The target is an MGMT family protein from Desulfuromonadales.

Target sequence: MAEKKTGLLFQCIYTLVKQIPPGYVCSYGCLAQKVGCTARTVGFALSALPARNDVPWQRIVNSRGMISPRADGGRHQLQRDLLEIEGVCFDGTNRIDLIAHGWNFP

Starting antibody Fv, with each chain numbered sequentially: VH: EVQLQQSGPELVKPGASVKMSCKASGYDFESYLFHWVKQKPGQGLEWIGYIVPFLGISKYNEKFKGKATLTSDKSSSTAYMELSSLTSEDSAVYYCARLFSEGYWGQGTLVTVSA VL: DIVMTQSPATLSVTPGDRVSLSCRASQSNVRNSHWYRQKSHESPRLLIKYASELASGIPSRFSGSGSGSDFTLSINSVEPEDVGVYYCQNNSGGLITFGSGTKLEIK

Predicted structure:
């Protein structure tokens, strides 16, 4: 029962992340609120992804528009490179403008 | 200190293939994307594609699908590009690069296709 | 596909001149324009990222501006070492496009 509920929760998270188009991002907290879970649970679900996957995990950032060191398991530079090629801009303090790049789920 | 060291110049015949290398040092090879860029003599820069060693995936400019094949070997920290069915239009300098963040470029590999 | 059009193709200047190089993207919502300089027989070097941010180690005489579809690289006092070809570059939708280049030369 608990394992089935966790599996459905992770699938819901992944489904919503797949809706974020290239060039846009969403915070852990905003995604968690949409799903009905915690930001920590979103981070855990993304960390559970295998290396080869079709979920654009790079598009999830913290509420300050920054790449979270803890959430990506130390893959900060790869996440930045993936976002940059998608057209996401970082400012001089390594922040993404969430007004310009933030995704609003319909 | 990040360096991208590319293989030496190639003189090849039409119809052949060539495989060039780009050895990365001074950083974690799997933490970044590697881009490849073509420059014909006296011409501009043309993006070929990139490889993501950590994910084992490549993405190509449509113009180079079927022409270029990108691979990597994490044990040697080396990215590779193979060009197939060479013609004179493939005569160029080919760069490997990290285009963003720090902007590191290899020194280029000259490919000359001559009958 | 985004096309990056640069003008002029060649710019002949005297040291100390203020110059501007133009780059226009074919799609109006492009916010990611970057600038490179390539000196003769060298690899390109990043000058400006995100339209206006100076890359590390680049002299302050270089600046960038623009948004949407129109971007400008400015050099407020050209030095002889600035000779080379300048390329703008866009990254959008997971694709990368370079402009045709502007050759800067000294009279």
């Amino acid at each position: 029962m608990a394992e089935k509920k966790t599996g459905l929760l992770f699938q819901c998270i992944y489904t919503l992340v797949k809706q974020i188009p290239p060039g846009y991002v969403c915070s852990y907290g905003c995604l968690a609120q949409k799903v009905g879970c915690t930001a920590r649970t979103v981070g855990f679900a993304l960390s559970a992804l295998p290396a080869r996957n079709d979920v654009p995990w790079q598009r999830i950032v913290n509420s300050r528009g920054m790449i979270s060191p803890r959430a990506d398991g130390g893959r900060h530079q790869l996440q930045r490179d993936l976002l940059e090629i998608e057209g996401v801009c970082f400012d001089g303090t390594n922040r993404i403008d969430l007004i310009a790049h933030g995704w609003n789920f319909p | 200190e990040v360096q991208l060291q590319q293989s030496g110049p190639e003189l090849v015949k039409p119809g052949a293939s060539v495989k060039m290398s780009c050895k990365a040092s001074g950083y974690d090879f799997e933490s970044y994307l590697f881009h490849w860029v073509k420059q014909k003599p006296g011409q501009g820069l043309e993006w070929i594609g990139y490889i993501v060693p950590f994910l084992g995936i490549s993405k190509y400019n449509e113009k180079f699908k079927g022409k270029a094949t990108l691979t990597s070997d994490k044990s040697s920290s080396t990215a590779y590009m193979e060009l197939s069915s060479l013609t004179s239009e493939d005569s160029a300098v080919y760069y490997c690069a990290r285009l963003f963040s720090e902007g590191y470029w290899g020194q280029g590999t000259l490919v000359t296709v001559s009958a | 596909d985004i096309v990056m059009t640069q003008s002029p193709a060649t710019l002949s200047v005297t040291p100390g001149d203020r110059v501007s190089l133009s780059c226009r993207a074919s799609q109006s919502n492009v916010r990611n324009s970057h600038w490179y300089r390539q000196k003769s027989h060298e690899s390109p070097r990043l000058l400006i990222k995100y339209a206006s941010e100076l890359a590390s180690g680049i002299p302050s005489r270089f600046s960038g501006s623009g948004s949407g579809s129109d971007f400008t690289l400015s050099i407020n006092s050209v030095e002889p070492e600035d000779v080379g070809v300048y390329y703008c570059q866009n990254n959008s939708g997971g694709l990368i496009t370079f402009g045709s280049g502007t050759k800067l030369e000294i009279k």

All structures and binding effects described here are predicted by computer, and none is an experimental result.

Trial 1 makes three substitutions in the starting design, our first baseline: heavy Y32Q, V52T and F100W. Heavy Tyr32 in CDR-H1 rests against target Gln77, heavy Val52 in CDR-H2 against target Leu78, and heavy Phe100 in CDR-H3 against target Glu84 and Ile85. By the score, the variant is about level with the baseline, which stays. Heavy Trp100 keeps its neighbors and adds a hydrogen bond to target Glu84, and heavy Thr52 still meets target Leu78. However, heavy Gln32 leaves target Gln77, and heavy Ser31 loses a backbone hydrogen bond to target Leu78. Gains and losses may cancel.

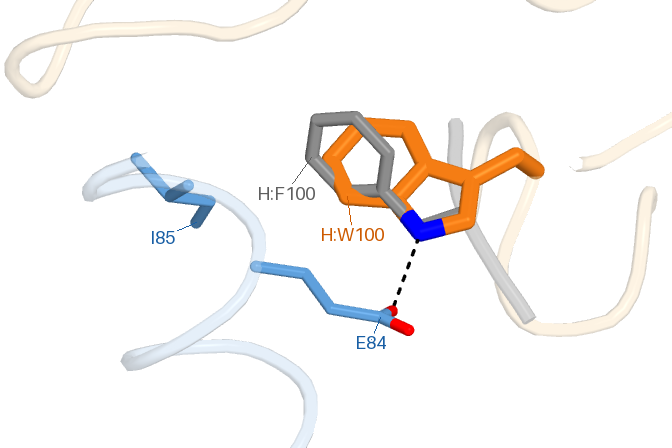
Heavy F100W beside target Glu84 and Ile85, with the old side chain in gray, the new one in orange and target residues in blue. Each close-up shows one of several predicted models, with close polar atoms joined by dashes; the text follows the consensus of the predictions, so the two can differ.

Trial 2 combines heavy L33D with light Y50R and E53D. Heavy Leu33 in CDR-H1 lies against Asp81, Leu82 and Ile85 of a target helix, and its backbone hydrogen-bonds to that aspartate. In CDR-L2, light Tyr50 hydrogen-bonds to target Glu84 and contacts it and Cys89, while light Glu53 grazes target Phe90. The result is far inferior by the score and is dropped. No reliable binding arrangement emerges. A carboxylate beside target Asp81 and two hydrophobic residues is a plausible cause, but the three substitutions cannot be separated.

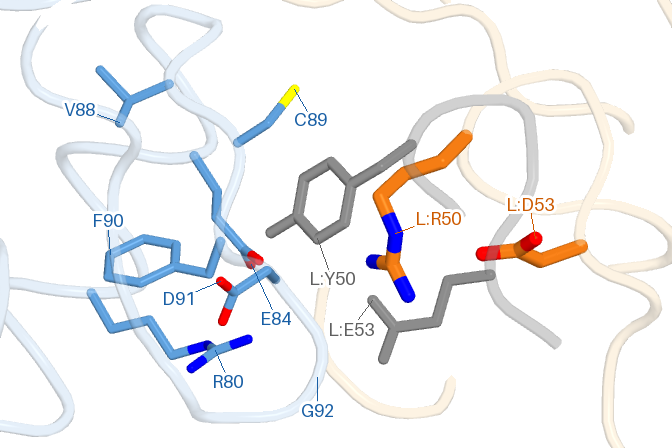
Light Y50R and E53D with target Arg80, Glu84 and the stretch from Val88 to Gly92.

Trial 3 tests light G93K in CDR-L3, where the glycine only brushes target Glu86. This design is superior by the score and becomes the baseline. Light Lys93 reaches target Pro22 and forms a backbone-to-backbone hydrogen bond with target Glu86, and light Gly94 forms another with target Ile85. Heavy Phe100 also gains contact with target Asp81, although light Tyr50 loses its packing against target Glu84. No salt bridge to the lysine appears. Replacing a flexible glycine probably settles the loop against the end of the helix.

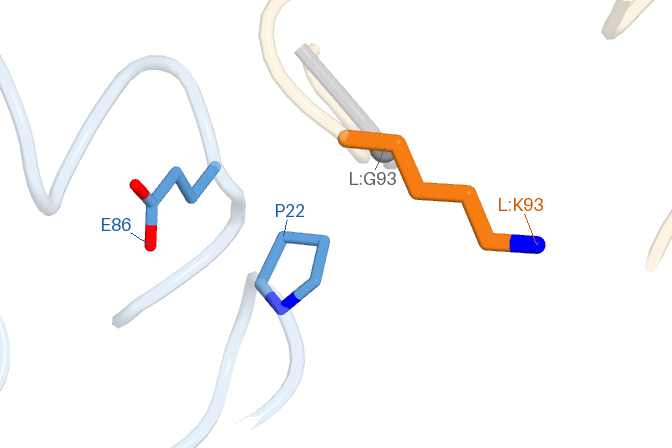
Light G93K with target Pro22 and Glu86.

Trial 4 introduces light N32L in CDR-L1. The asparagine now has only slight contact with Gly87 and Cys89 in a target loop. The score is essentially unchanged, and the baseline stands. Light Leu32 fits more closely against both residues, so additional nonpolar contact here seems to be tolerated without being rewarded.

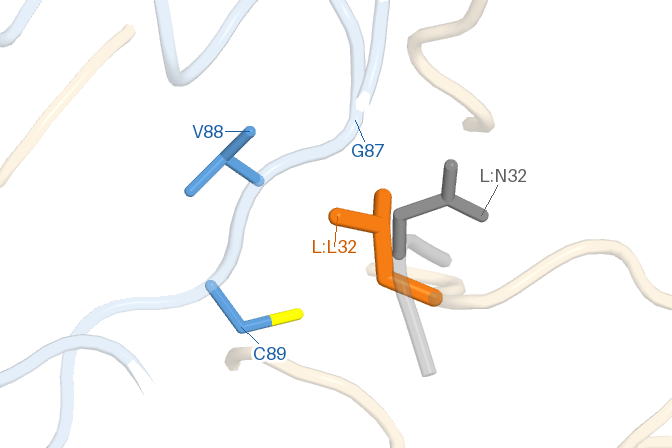
Light N32L with target Gly87, Val88 and Cys89.

Trial 5 brings together heavy I57F, heavy S101G and light N32D. Heavy Ile57 in CDR-H2 skims target Arg52, heavy Ser101 in CDR-H3 skims target Arg80 and Glu84, and light Asn32 sits by target Gly87 and Cys89. The combination proves inferior by the score and is set aside. Heavy Phe57 finds no lasting partner, heavy Gly101 stays marginal, and light Asp32 leans on target Cys89. Light Lys93 loses its backbone bond to target Glu86, which may explain the decline, though no single substitution can be blamed.

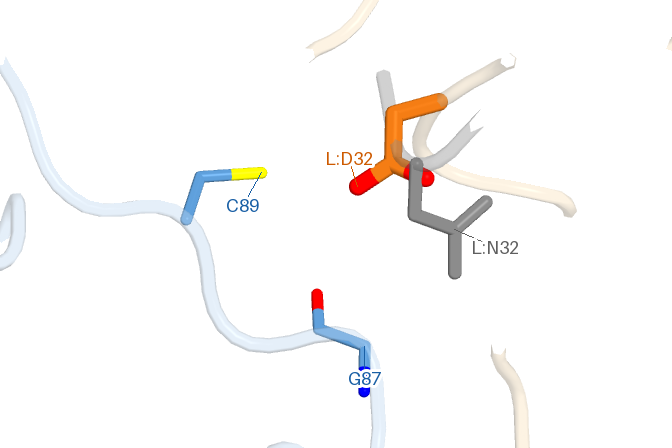
Light N32D with target Gly87 and Cys89.

In trial 6, light N32R replaces the same asparagine beside target Gly87 and Cys89. By the score it is inferior, so the asparagine stays. Light Arg32 makes no consistent contact with the target. Heavy Arg98 gains a salt bridge to target Asp81, but heavy Leu55 leaves target Ala51, heavy Phe100 leaves target Asp81, and the backbone bond from light Lys93 disappears. A long, charged side chain here may shift the whole interface.

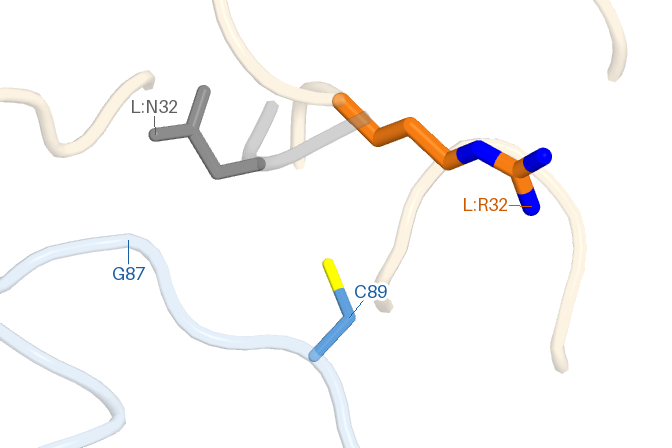
Light N32R with target Gly87 and Cys89.

Trial 7 makes heavy Y50D in CDR-H2, where the tyrosine ring lies against target Ile85. The variant is inferior to the baseline by the score and is not kept. Heavy Asp50 hardly reaches the isoleucine, and heavy Phe54 loses contact with target Leu78. A short, charged side chain is probably poor cover for this hydrophobic face of the helix.

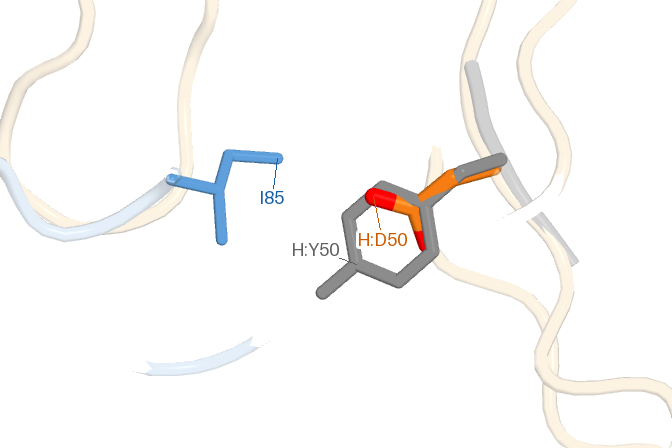
Heavy Y50D with target Ile85.

Trial 8 tries heavy S101F, replacing a serine at the fringe of target Arg80 and Glu84. It comes out inferior by the score, leaving the baseline in place. Heavy Phe101 only grazes target Glu84. The contacts offer little explanation, though charged surroundings may give a large nonpolar ring nothing useful to bury.

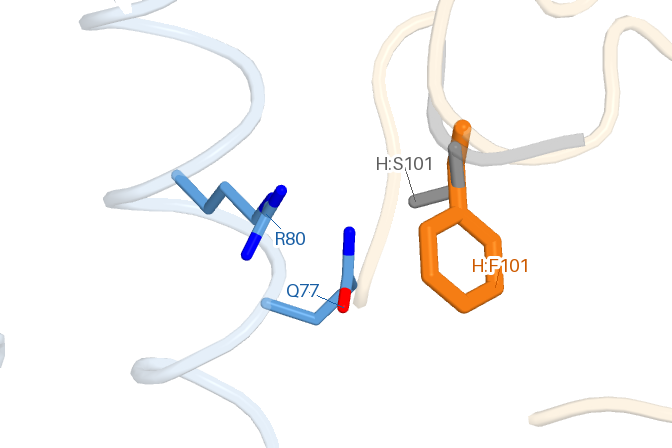
Heavy S101F with target Gln77 and Arg80.

Trial 9 changes only heavy Leu33, through L33Y. The leucine sits against target Asp81, Leu82 and Ile85. By the score, the tyrosine variant is far inferior and is discarded. The model cannot place it on the target with any certainty. Together with the aspartate in trial 2, this suggests a snug, nonpolar site that suits leucine and has little room for a ring.

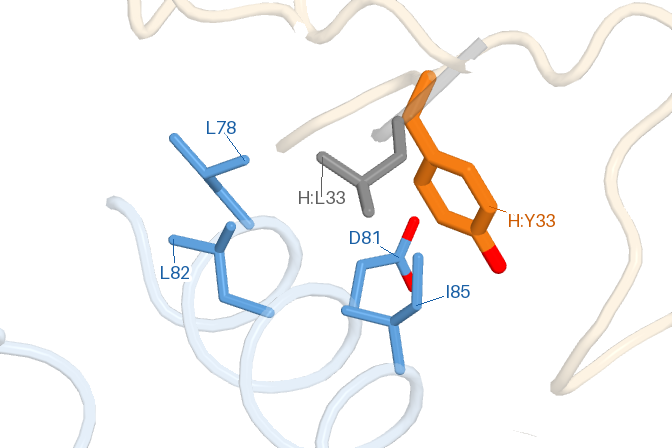
Heavy L33Y laid onto the earlier design's pose, with target Leu78, Asp81, Leu82 and Ile85.

Trial 10 tests light N32S at the asparagine that brushes target Gly87 and Cys89. The serine design is superior by the score and is carried forward. Light Ser32 touches those residues just as faintly. Its neighbor, light Arg31, recovers a hydrogen bond to the backbone of target Ala100 and contact with His101, while heavy Leu33 loses contact with target Leu82. The benefit is probably indirect, with a small, neutral residue letting CDR-L1 sit well. That would fit leucine's lack of benefit and the poorer designs carrying arginine or aspartate.

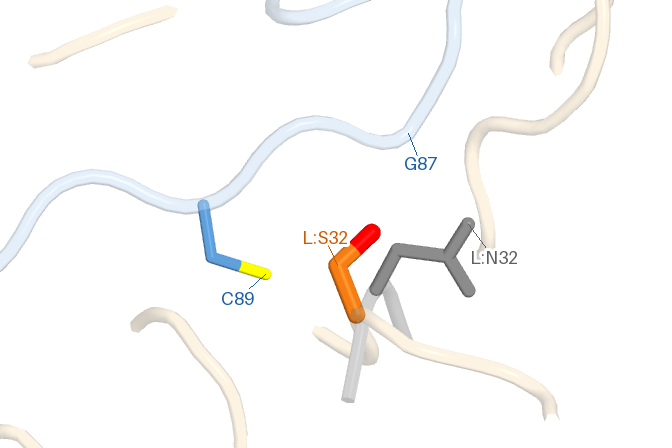
Light N32S with target Gly87 and Cys89.

Trial 11 examines heavy Y32H. In the current baseline, the tyrosine spans target Gln77 and Asp81. Histidine is inferior by the score, and tyrosine remains. Heavy His32 hydrogen-bonds to target Asp81 but gives up Gln77. Heavy Leu33 regains target Leu82, yet heavy Phe100 loses target Asp81 and light Arg31 loses its bond to target Ala100. The new hydrogen bond apparently does not pay for these losses.

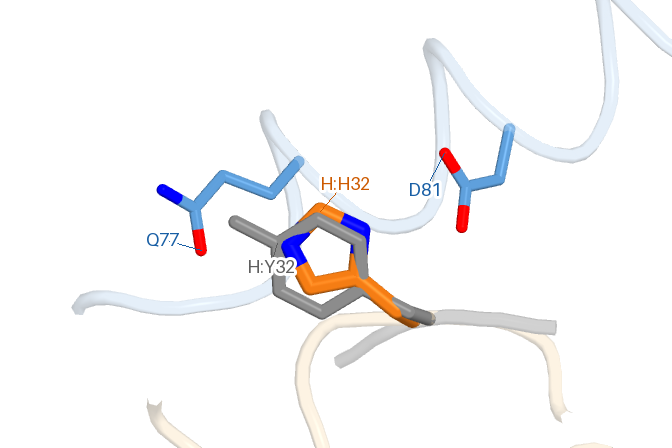
Heavy Y32H with target Gln77 and Asp81.

Trial 12 makes light Y50L, replacing a tyrosine that hydrogen-bonds to target Glu84 and lies against Cys89 and Phe90. The score marks it as inferior, and it is dropped. Light Leu50 retains only target Cys89. Tyrosine likely suits this spot because its ring covers the loop while its hydroxyl reaches the helix, and leucine cannot do both.

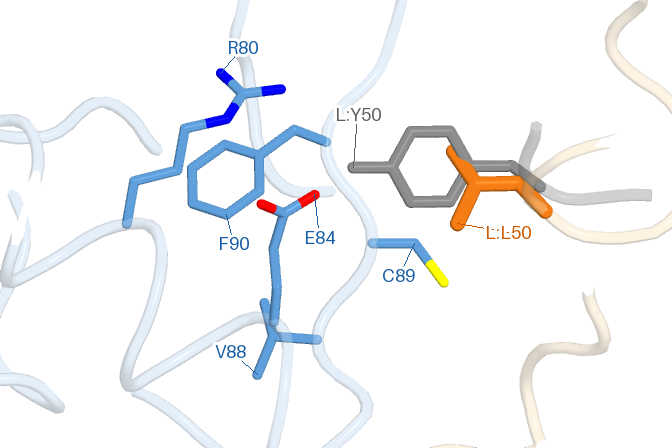
Light Y50L with target Arg80, Glu84, Val88, Cys89 and Phe90.

Trial 13 combines heavy Y50F, heavy L55F and light S92R. Heavy Tyr50 contacts target Ile85, and light Ser92 in CDR-L3 shares a backbone hydrogen bond with that residue. Heavy Leu55 in CDR-H2 touches target Ala51 and bonds through its backbone to target Arg52. The set is inferior by the score and is not adopted. All those contacts survive, and heavy Phe55 adds target Trp57 and Leu78, so the contacts do not account for the result.

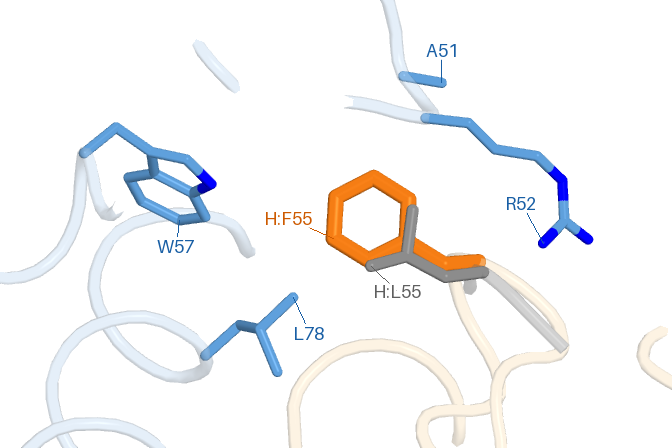
Heavy L55F with target Ala51, Arg52, Trp57 and Leu78.

Trial 14 joins heavy L55F with heavy I57E and light E53Q. Heavy Leu55 meets target Ala51 and Arg52, heavy Ile57 now rests on that arginine, and light Glu53 grazes target Phe90 and Gly92. The design is superior by the score, and all three substitutions enter the baseline. Heavy Phe55 extends to target Leu78, and heavy Glu57 forms a salt bridge with target Arg52. Light Gln53 hydrogen-bonds to the backbone of target Phe90 and contacts Asp91, plausibly helped by losing its negative charge. Each change is chemically sensible, but none is isolated, and L55F also appears in the inferior trial 13.

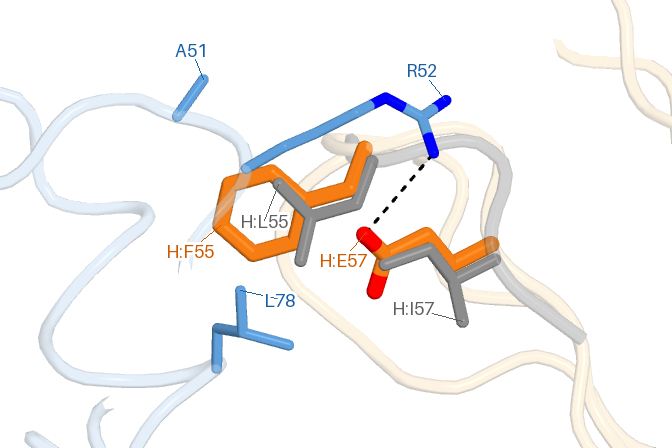
Heavy L55F and I57E with target Ala51, Arg52 and Leu78.

Trial 15 makes heavy S31D, heavy F54L and light R31K. Heavy Ser31 touches target Gly74 and shares a backbone bond with Leu78, which heavy Phe54 also contacts. Light Arg31 engages target Ala100 and His101. The score shows no clear difference, so the baseline holds. Heavy Asp31 preserves the serine's contacts and heavy Leu33 regains target Leu82, but heavy Leu54 and light Lys31 make only faint contact, and the salt bridge from heavy Glu57 is lost. These outer contacts may be individually dispensable.

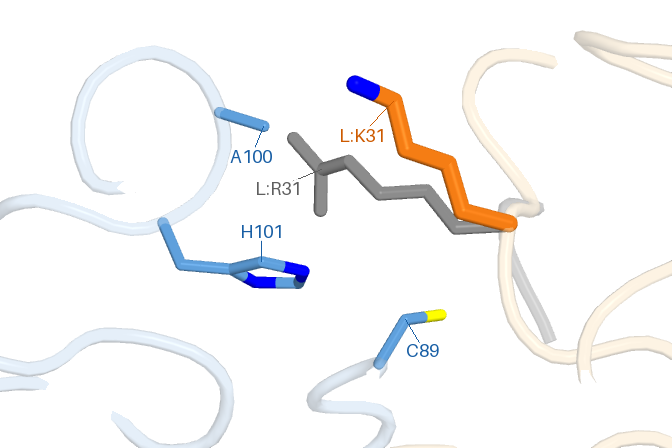
Light R31K with target Cys89, Ala100 and His101.

Trial 16 combines heavy Y32H with light V30R and N91A. Heavy Tyr32 contacts target Gln77 and Asp81, now hydrogen-bonding to the former. Light Val30 in CDR-L1 has no regular partner, and light Asn91 in CDR-L3 touches target Ile85 and bonds to the backbone of Glu84. The variant roughly ties by the score and is not kept. Heavy His32 bonds to both of the tyrosine's partners, light Ala91 keeps only target Ile85, and light Arg30 takes over target Ala100 and His101 from light Arg31. This looks like an exchange of contacts, and it suggests that the cost of histidine depends on the surrounding design.

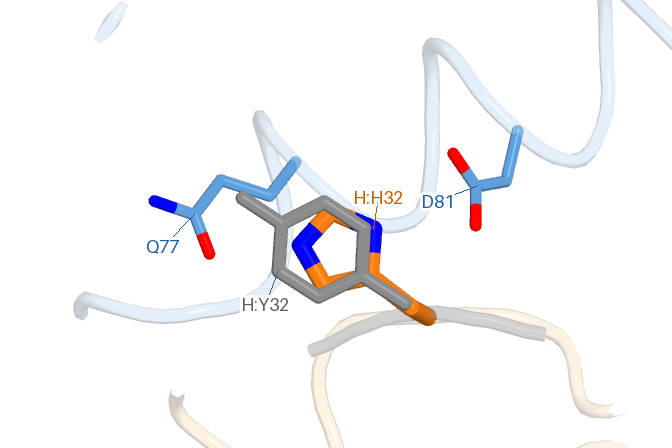
Heavy Y32H with target Gln77 and Asp81.

Trial 17 tests light N91A alone, removing the amide beside target Glu84 and Ile85. Again the score is about the same, and the baseline is retained. Light Ala91 still touches target Ile85 without the hydrogen bond to Glu84, so that bond appears to contribute little to predicted binding.

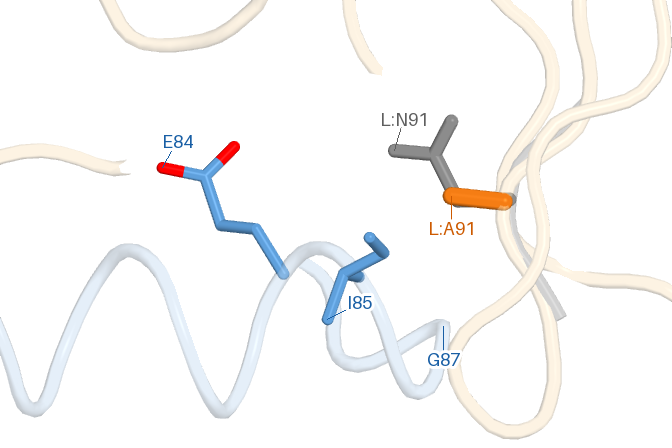
Light N91A with target Glu84, Ile85 and Gly87.

Trial 18 makes heavy S31T with light Y50S and L95P. Heavy Ser31 meets target Gly74 and Leu78, light Tyr50 engages target Glu84, Cys89 and Phe90, and light Leu95 in CDR-L3 brushes target Ile85. This variant is far inferior by the score and is dropped. Heavy Thr31 keeps only the backbone bond, light Ser50 scarcely reaches target Cys89, and light Pro95 has no stable contact. Light Asn91 gains a backbone bond to target Gly87, but the heavy Glu57 salt bridge and other contacts vanish. Losing the tyrosine is a likely contributor given trial 12, and proline may also distort CDR-L3.

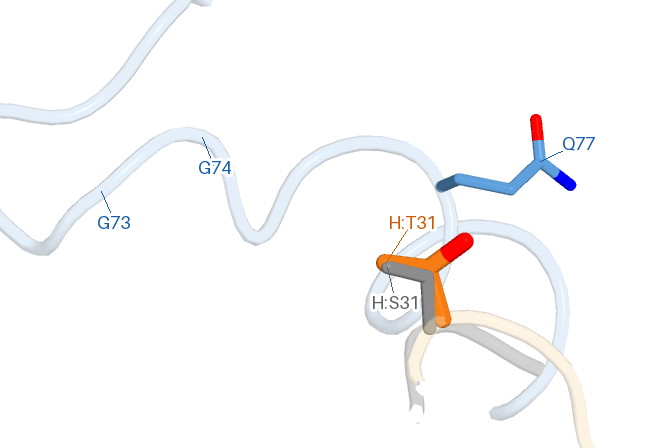
Heavy S31T with target Gly73, Gly74 and Gln77.

The best design is therefore the baseline from trial 14, carrying heavy L55F and I57E and light N32S, E53Q and G93K. It is far superior to the start by the score, and its interface is predicted with confidence.

Final sequence: VH: EVQLQQSGPELVKPGASVKMSCKASGYDFESYLFHWVKQKPGQGLEWIGYIVPFFGESKYNEKFKGKATLTSDKSSSTAYMELSSLTSEDSAVYYCARLFSEGYWGQGTLVTVSA VL: DIVMTQSPATLSVTPGDRVSLSCRASQSNVRSSHWYRQKSHESPRLLIKYASQLASGIPSRFSGSGSGSDFTLSINSVEPEDVGVYYCQNNSKGLITFGSGTKLEIK

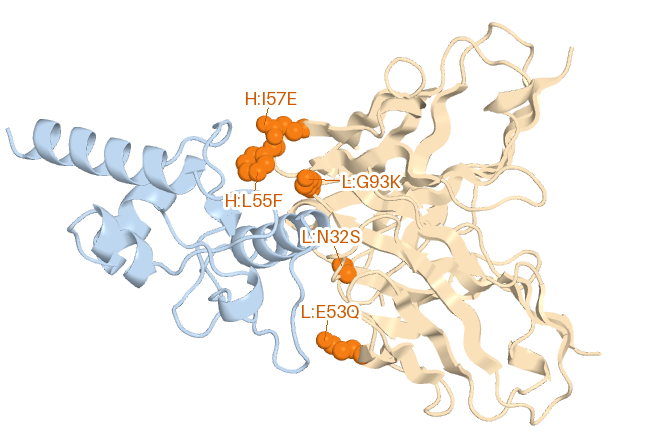
The whole final complex, with the target in pale blue, the binder in pale orange and side chains that differ from the start as orange spheres.

The predictions favor a binder that covers the target helix from Gln77 to Glu86, especially Ile85 and Leu78, with well-fitted nonpolar surfaces. That means leucine at heavy 33 and aromatic rings at heavy 50 and 100. Tyrosine is favored at heavy 32, over target Gln77 and Asp81, and at light 50, where it links target Glu84 to Cys89 and Phe90. Lysine at light 93 appears to help CDR-L3 form backbone bonds at the end of the helix, and light 32 does best with a small, neutral serine. At the edges, phenylalanine at heavy 55, glutamate at heavy 57 facing target Arg52, and glutamine at light 53 are favored as a group.

The predictions argue against extra bulk, and probably charge, at heavy 33, as well as aspartate at heavy 50, phenylalanine at heavy 101, arginine at light 32 and smaller replacements for light Tyr50. An added contact is most promising when the contacts around the helix survive it.